Recognizing a helix and strand on a VOC domain-containing protein

A shallow site that mixes charged side chains, nonpolar patches and exposed backbone asks a binder to do several kinds of chemistry at once. Polar groups that give up water need new partners, while nonpolar groups need to be covered without being crowded. The site considered here, on a VOC domain-containing protein, spans a helix, a loop and a nearby strand, and the binder is a 73-residue miniprotein. None of these binders has been made or assayed, so every structure and outcome is computed.

Target sequence: MINGAHVIVHSRDAEADRAFFRDVLEYPHVDAGHGWLIFKLPPAEAAVHPTDGPESHELFLMCDDVEQTVRELTARGVEFTEPLTEARWGRLTRLRLPGGSPLGLYQPHHPRATELP

Starting binder sequence: SNDDAQKLYLYMKTLIDEDGRRIPMFVYLLRNKDGTFTVRVIYEYEDGSSEEENYRFKSQSEAEAFVERVLAQ

Co-folded model of the target and the binder:
């Protein structure tokens, strides 16, 4: 049966995006050879939202205090592409990875599945 | 105090001064209890000091127009 998840970030500048995960987020990692870093993510959960648009998957990182996290990351030179706003499911924004793609960041306003035994 | 104001948005931008130093700028759009709006602009300098400016508007659209001007600088 399925016992893990592997998230792929397709990047136009893979070295810069790997450095972001390693140096800015400071995530633990293994090297699968020649700098192919595979990062340990924080505990993860999935939610299914309806859409009338194209089908997609999106990665949002969670934090306990998104306002403080945003201020700290901005001070480190991280670019945010949207203001921090309130929605039903959380307070959210998106940052721009060095390779140009977006990465979601939010503080949940919902129970977390990651807290299940 | 503005503790009762509703935080609608927080905008983030890093300014670069004449010497190339980064100045993080944080712009809050707040709805006040009386129905007016506050734009709060916070600058955080490399020496650890900060500066806060507050501007009040009758309508959200006026406040948002001001936010756009601040972010365009």
């Amino acid at each position: 049966m399925i016992n893990g998840a592997h998230v792929i970030v397709h990047s136009r500048d893979a070295e810069a995006d790997r450095a972001f995960f390693r140096d800015v987020l400071e995530y633990p990692h293994v090297d699968a050879g020649h700098g192919w870093l595979i990062f340990k993510l924080p505990p993860a959960e999935a939610a299914v939202h309806p859409t009338d648009g194209p089908e997609s998957h999106e990665l949002f990182l969670m934090c306990d205090d998104v306002e403080q996290t945003v201020r700290e990351l901005t001070a480190r030179g991280v670019e945010f592409t949207e203001p921090l706003t309130e929605a039903r499911w959380g307070r959210l924004t998106r940052l721009r990875l060095p390779g140009g793609s977006p990465l979601g960041l939010y503080q949940p306003h919902h129970p977390r599945a990651t807290e299940l035994p | 105090s503005n503790d009762d104001a509703q935080k609608l948005y927080l905008y983030m931008k890093t300014l670069i001064d004449e010497d190339g130093r980064r100045i993080p700028m944080f712009v809050y759009l707040l709805r006040n209890k009386d129905g007016t709006f506050t734009v709060r602009v916070i600058y955080e300098y490399e020496d650890g000091s900060s500066e806060e400016e507050n501007y009040r508007f009758k309508s959200q659209s006026e406040a948002e127009a001001f936010v756009e001007r601040v972010l365009a600088q």

The target's helix presents E67, V70, R71, T74, A75 and R76. The loop that follows carries G77, F80 and P83 and leads into a strand with L84 and T85. In the starting model, the binder's first strand lies alongside this strand, and its L10 makes a backbone hydrogen bond with the target's L84. The binder's second and third strands face the helix. Each mutant is compared with the baseline, the best design up to that point, and every swap is in the binder.

The first mutant changes Y to D at position 9, and predicted binding is weaker. On the binder's first strand, Y9 rests against the target's P83 and T85, whereas D9 only grazes L84 and T85. A contact gained between the binder's R22 and the target's G77 does not make up the difference. A likely reason is that a carboxylate is costly to shield from water, and these neighbors offer no positive charge in return. The baseline keeps Y9.

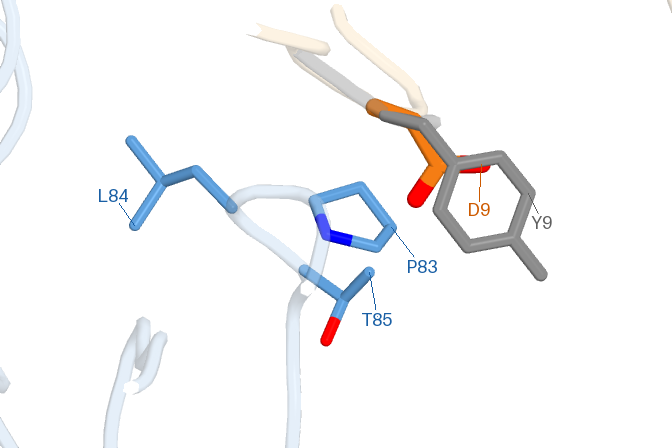
Y to D at position 9 beside the target's P83, L84 and T85, with the old side chain in gray, the new one in orange and target residues in blue. Each close-up shows one of several predicted models, with close polar atoms joined by dashes; the description keeps to bonds found in a majority of the models.

Swapping Y to D at position 28, on the second strand, makes the modelled interface deteriorate sharply. Y28 lies against the target's E67 and hydrogen bonds to both E67 and R71. With D28, the model cannot place the binder reliably. Aspartate probably lacks the reach of tyrosine, and it brings a negative charge toward an acidic residue. The swap is discarded.

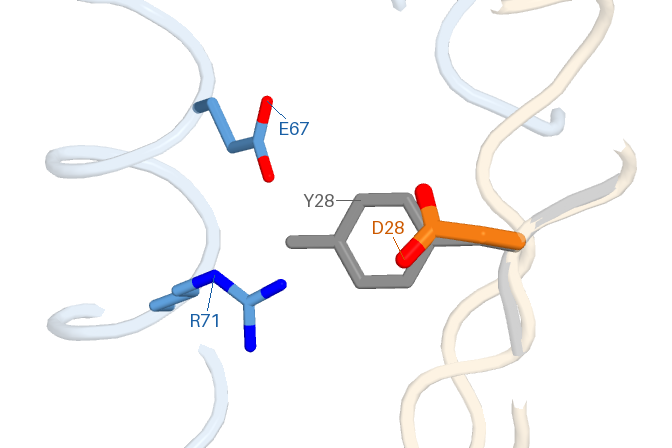
Y to D at position 28, with the target's E67 and R71.

A mutant combining F to M at position 26, Y to W at position 28 and I to M at position 42 is far less likely to bind, by the model. In the baseline, F26 covers the target's R71 and T74, and I42, on the third strand, just reaches R71. The mutant has no trustworthy docked structure. Tryptophan is larger than tyrosine and lacks its hydroxyl, which could upset the bonds to the target's E67 and R71, but the three swaps cannot be judged separately. None is kept.

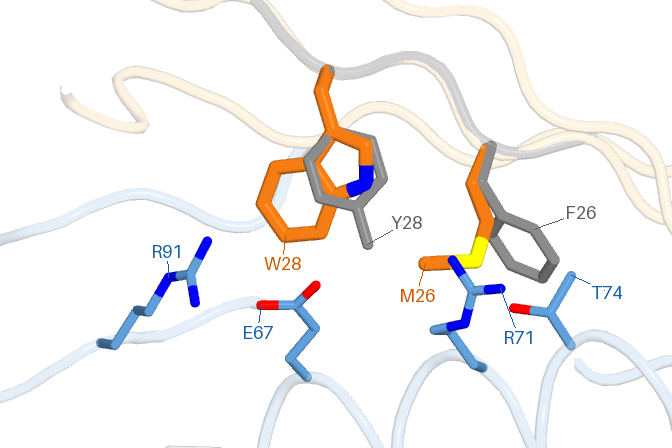
Y to W at position 28 and F to M at position 26, laid onto the earlier design's pose, with the target's E67, R71, T74 and R91.

With M to P at position 12, the modelled interface improves. Both side chains sit against the target's V70, T74 and F80, a largely nonpolar patch between helix and loop, so the contacts alone do not explain the gain. One possibility is that the compact, rigid proline ring covers the patch without the cost of immobilizing a flexible methionine. P12 enters the baseline.

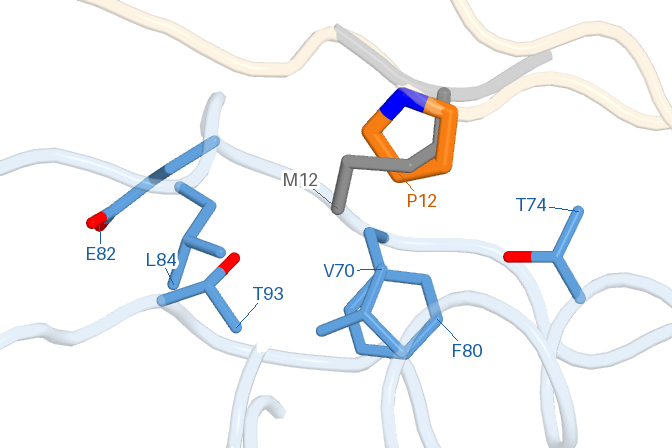
M to P at position 12, with target residues including V70, T74 and F80.

The predicted effect of T to E at position 14 is negative. Farther along the first strand, the baseline's T14 hydrogen bonds to the backbone of the target's T74. E14 loses that bond and only brushes T74, A75 and G77. Backbone carbonyls near the end of a helix accept hydrogen bonds, and a threonine hydroxyl can donate one where a charged glutamate cannot, which may account for the result. T14 stays.

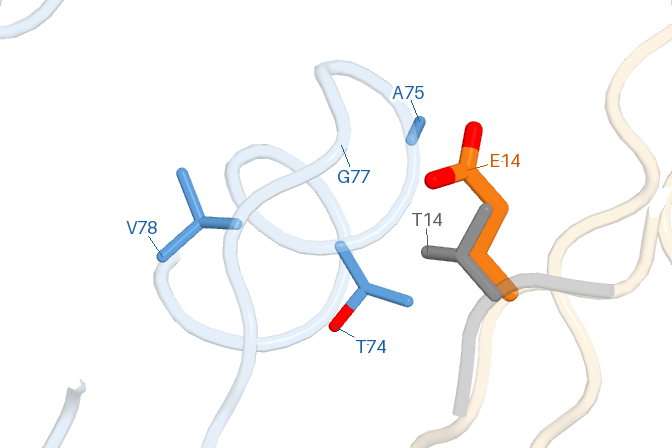
T to E at position 14, with the target's T74, A75, G77 and V78.

Changing Y to A at position 9 gives stronger predicted binding. Where the tyrosine ring lay on the target's P83 and T85, the alanine methyl makes only slight contact with P83, L84 and T85. The ring is evidently dispensable, so the earlier result with aspartate more plausibly reflects its charge than its small size. A small neutral residue may let the two strands settle together more easily. A9 is carried forward.

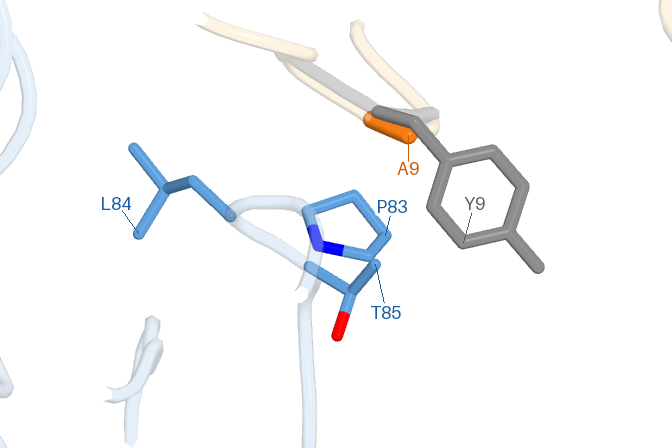
Y to A at position 9, with the target's P83, L84 and T85.

When the swap is Y to H at position 11, the binder is less likely to bind, by the model. Either ring lies against the target's P83, so no change of partner explains the decline. Aromatic faces pair well with proline, and the smaller, more polar histidine may simply do this less well. The baseline retains Y11.

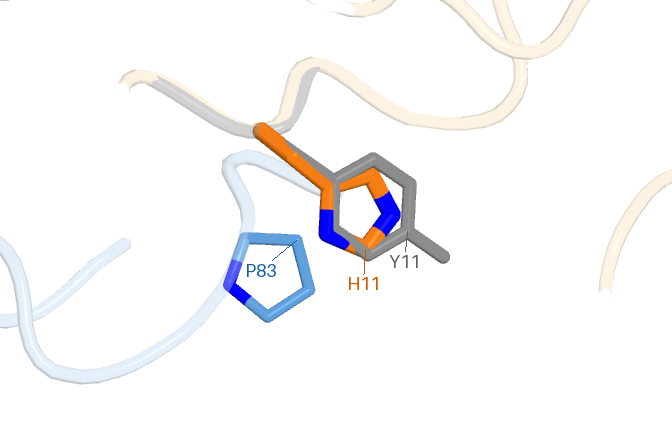
Y to H at position 11, with the target's P83.

R to K at position 22 leaves predicted binding about the same. On the second strand, R22 rests on the target's G77, which K22 touches only lightly. The positive charge is preserved, and the closer contact of arginine appears to be worth little. The swap is not adopted.

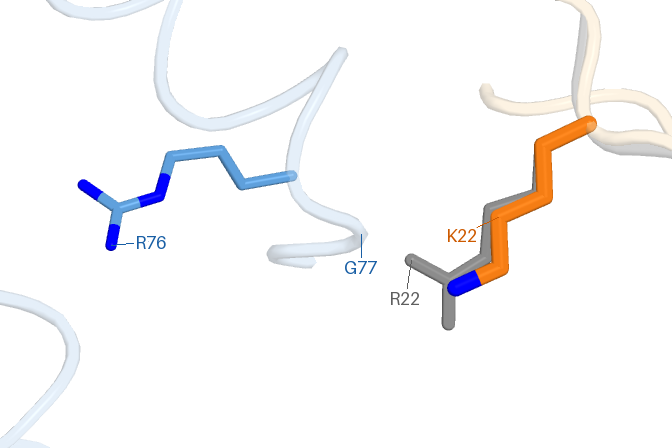
R to K at position 22, with the target's R76 and G77.

For K to I at position 7, the predicted effect is roughly neutral. K7, early in the first strand, forms a salt bridge with the target's E67, while I7 merely skims E67 and R91. The hydrogen bond from the binder's T14 to the target's T74 also disappears. The contacts do not explain why these losses cost so little, although a salt bridge exposed to water often has small net value. K7 remains.

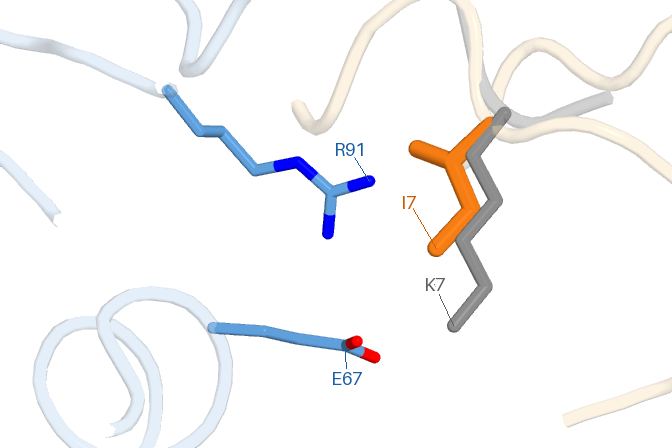
K to I at position 7, with the target's E67 and R91.

Predicted binding becomes much weaker in a mutant with A to M at position 9, Y to R at position 28 and I to E at position 42. No dependable pose emerges. Arginine and glutamate might seem to complement the target's E67 and R71, but R28 would also bring positive charge near R71, and M9 restores bulk beside the target's strand. The cause cannot be isolated, though this mutant shares the loss of Y28 with both earlier large setbacks. The baseline stands.

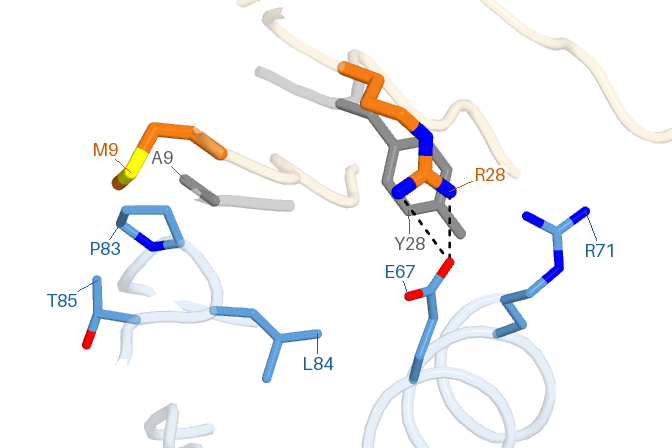
Y to R at position 28 and A to M at position 9, with the target's E67, R71, P83, L84 and T85.

Together, D to G at position 4, P to A at position 24 and V to I at position 67 leave the modelled interface about as good as before. The binder's positions 4, in a loop, and 67, in its helix, have no persistent contact with the target in either form. On the second strand, P24 touches the target's A75, and A24 reaches both T74 and A75. The binder's T14 also gains contact with the target's G77, and its R22 with R76. These additions bring no net benefit, and the swaps are set aside.

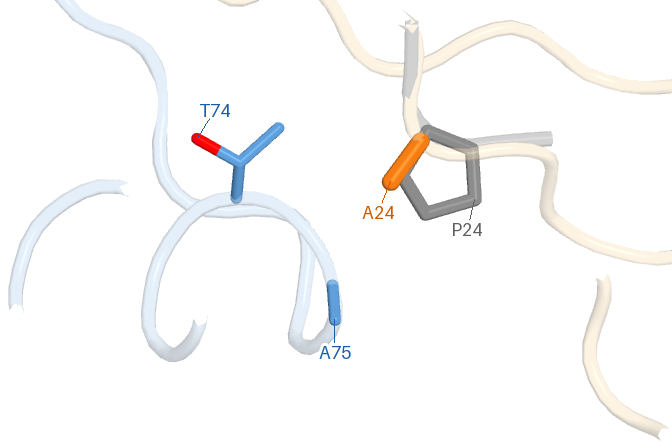
P to A at position 24, with the target's T74 and A75.

The mutant with R to Y at position 22 is about as likely to bind as the baseline, by the model. Y22 lies on the target's R76 as well as G77, and the binder's T14 again picks up G77. Since arginine, lysine and tyrosine fare alike, this position seems to need neither a charge nor a particular shape. R22 is left in place.

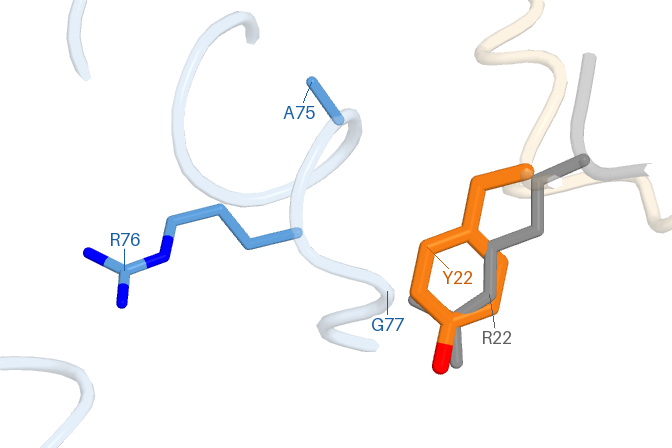
R to Y at position 22, with the target's A75, R76 and G77.

Combining P to Y at position 12, P to F at position 24 and F to Q at position 26 has a strongly negative predicted effect. In the baseline, these residues cover the target's V70, R71, T74, A75 and F80, but the mutant has no convincing pose. Two large rings may crowd the helix, while glutamine puts a polar amide in place of a nonpolar surface. Any of these could be responsible, and all are dropped.

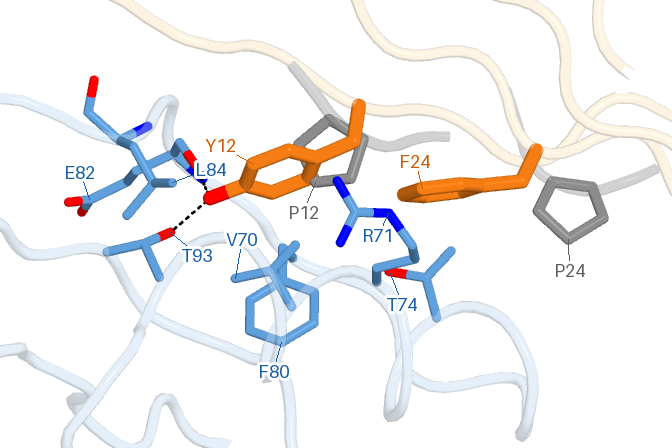
P to Y at position 12 and P to F at position 24, with target residues including V70, R71, T74 and F80.

With L to D at position 10, Y to M at position 11 and P to H at position 12, the modelled interface deteriorates severely, and the binder's placement becomes uncertain. The baseline's L10 meets the target's L84 through both backbone and side chain, Y11 covers P83, and P12 covers V70, T74 and F80. Aspartate could in principle keep the backbone bond, but it would put a charge against leucine, and histidine adds polarity at the nonpolar patch. Their separate contributions are unknown, and the baseline is unchanged.

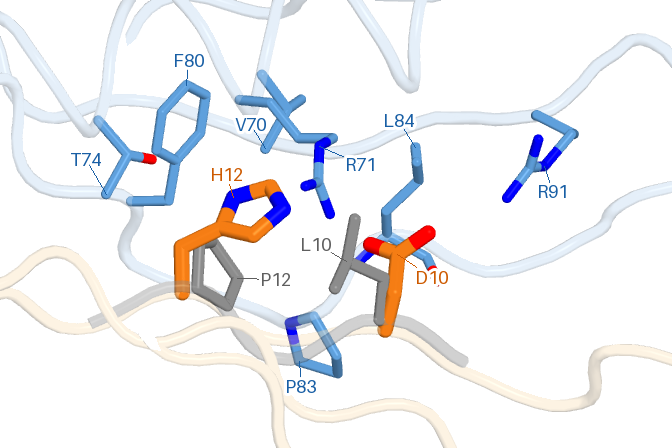
L to D at position 10 and P to H at position 12, laid onto the earlier design's pose, with target residues including V70, F80, P83 and L84.

Predicted binding is weaker after E to Q at position 44. From the third strand, E44 forms a salt bridge with the target's R71, whereas Q44 holds no lasting contact with the target. The two side chains are nearly the same size, which points to the negative charge as the useful feature. Unlike the pair made by the binder's K7, this one appears to matter, and E44 is retained.

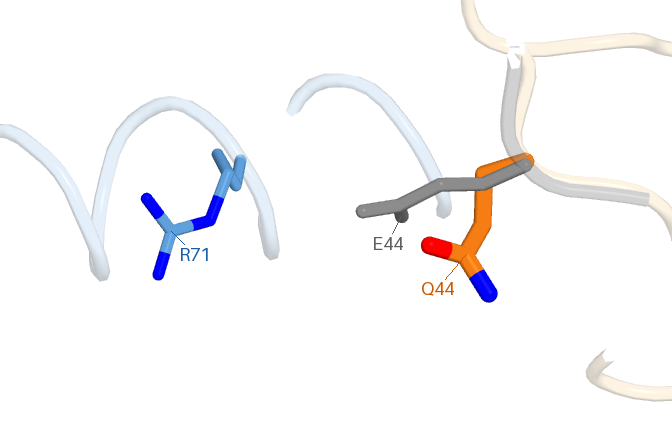
E to Q at position 44, with the target's R71.

A mutant carrying R to K at position 22, P to A at position 24 and F to L at position 26 is more likely to bind, by the model. K22 rests on the target's R76 as well as G77, and A24 on T74 as well as A75. L26 stays against R71 but gives up the contact F26 had with T74. Elsewhere in the binder, T14 gains the target's G77 and Y28 loses its hydrogen bond to R71. The smaller side chains may seat the second strand better on the helix. K22 and A24 each appeared earlier without benefit, but L26 is never tried alone, so the gain belongs to the combination. All three swaps are kept.

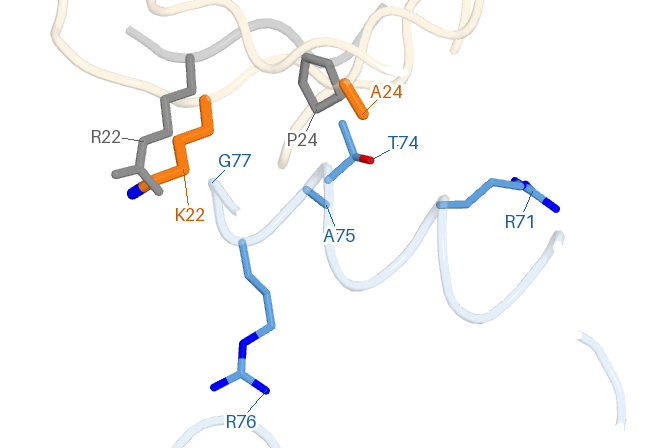
R to K at position 22 and P to A at position 24, with the target's R71, T74, A75, R76 and G77.

This mutant is the best design overall. It differs from the start at A9, P12, K22, A24 and L26, its interface is modelled with confidence, and its predicted binding is much stronger than that of the starting binder.

Final binder sequence: SNDDAQKLALYPKTLIDEDGRKIAMLVYLLRNKDGTFTVRVIYEYEDGSSEEENYRFKSQSEAEAFVERVLAQ

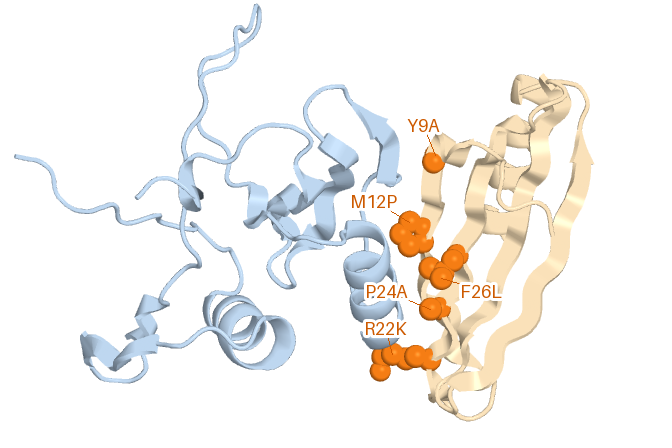
The whole final complex, with the target in pale blue, the binder in pale orange and the side chains that differ from the start as orange spheres.

For this target, the predictions favor a binder strand that pairs with the target's L84 and is largely nonpolar where it meets the surface. That means a small neutral residue at position 9, leucine retained at 10, tyrosine at 11 against the target's P83, and compact proline at 12 against V70, T74 and F80. Along the target's helix, they favor a hydroxyl donor at 14 for the backbone of T74, tyrosine at 28 for E67, and a negative charge at 44 for R71, with modest nonpolar side chains at 24 and 26 as part of a set. Binder positions 7 and 22 tolerate the alternatives tried. The predictions argue against acidic residues at 9, 14 and 28, histidine at 11, and loss of the charge at 44. Large rings at 12 and 24 and a charge at 10 also look unpromising, although that evidence comes only from combined swaps.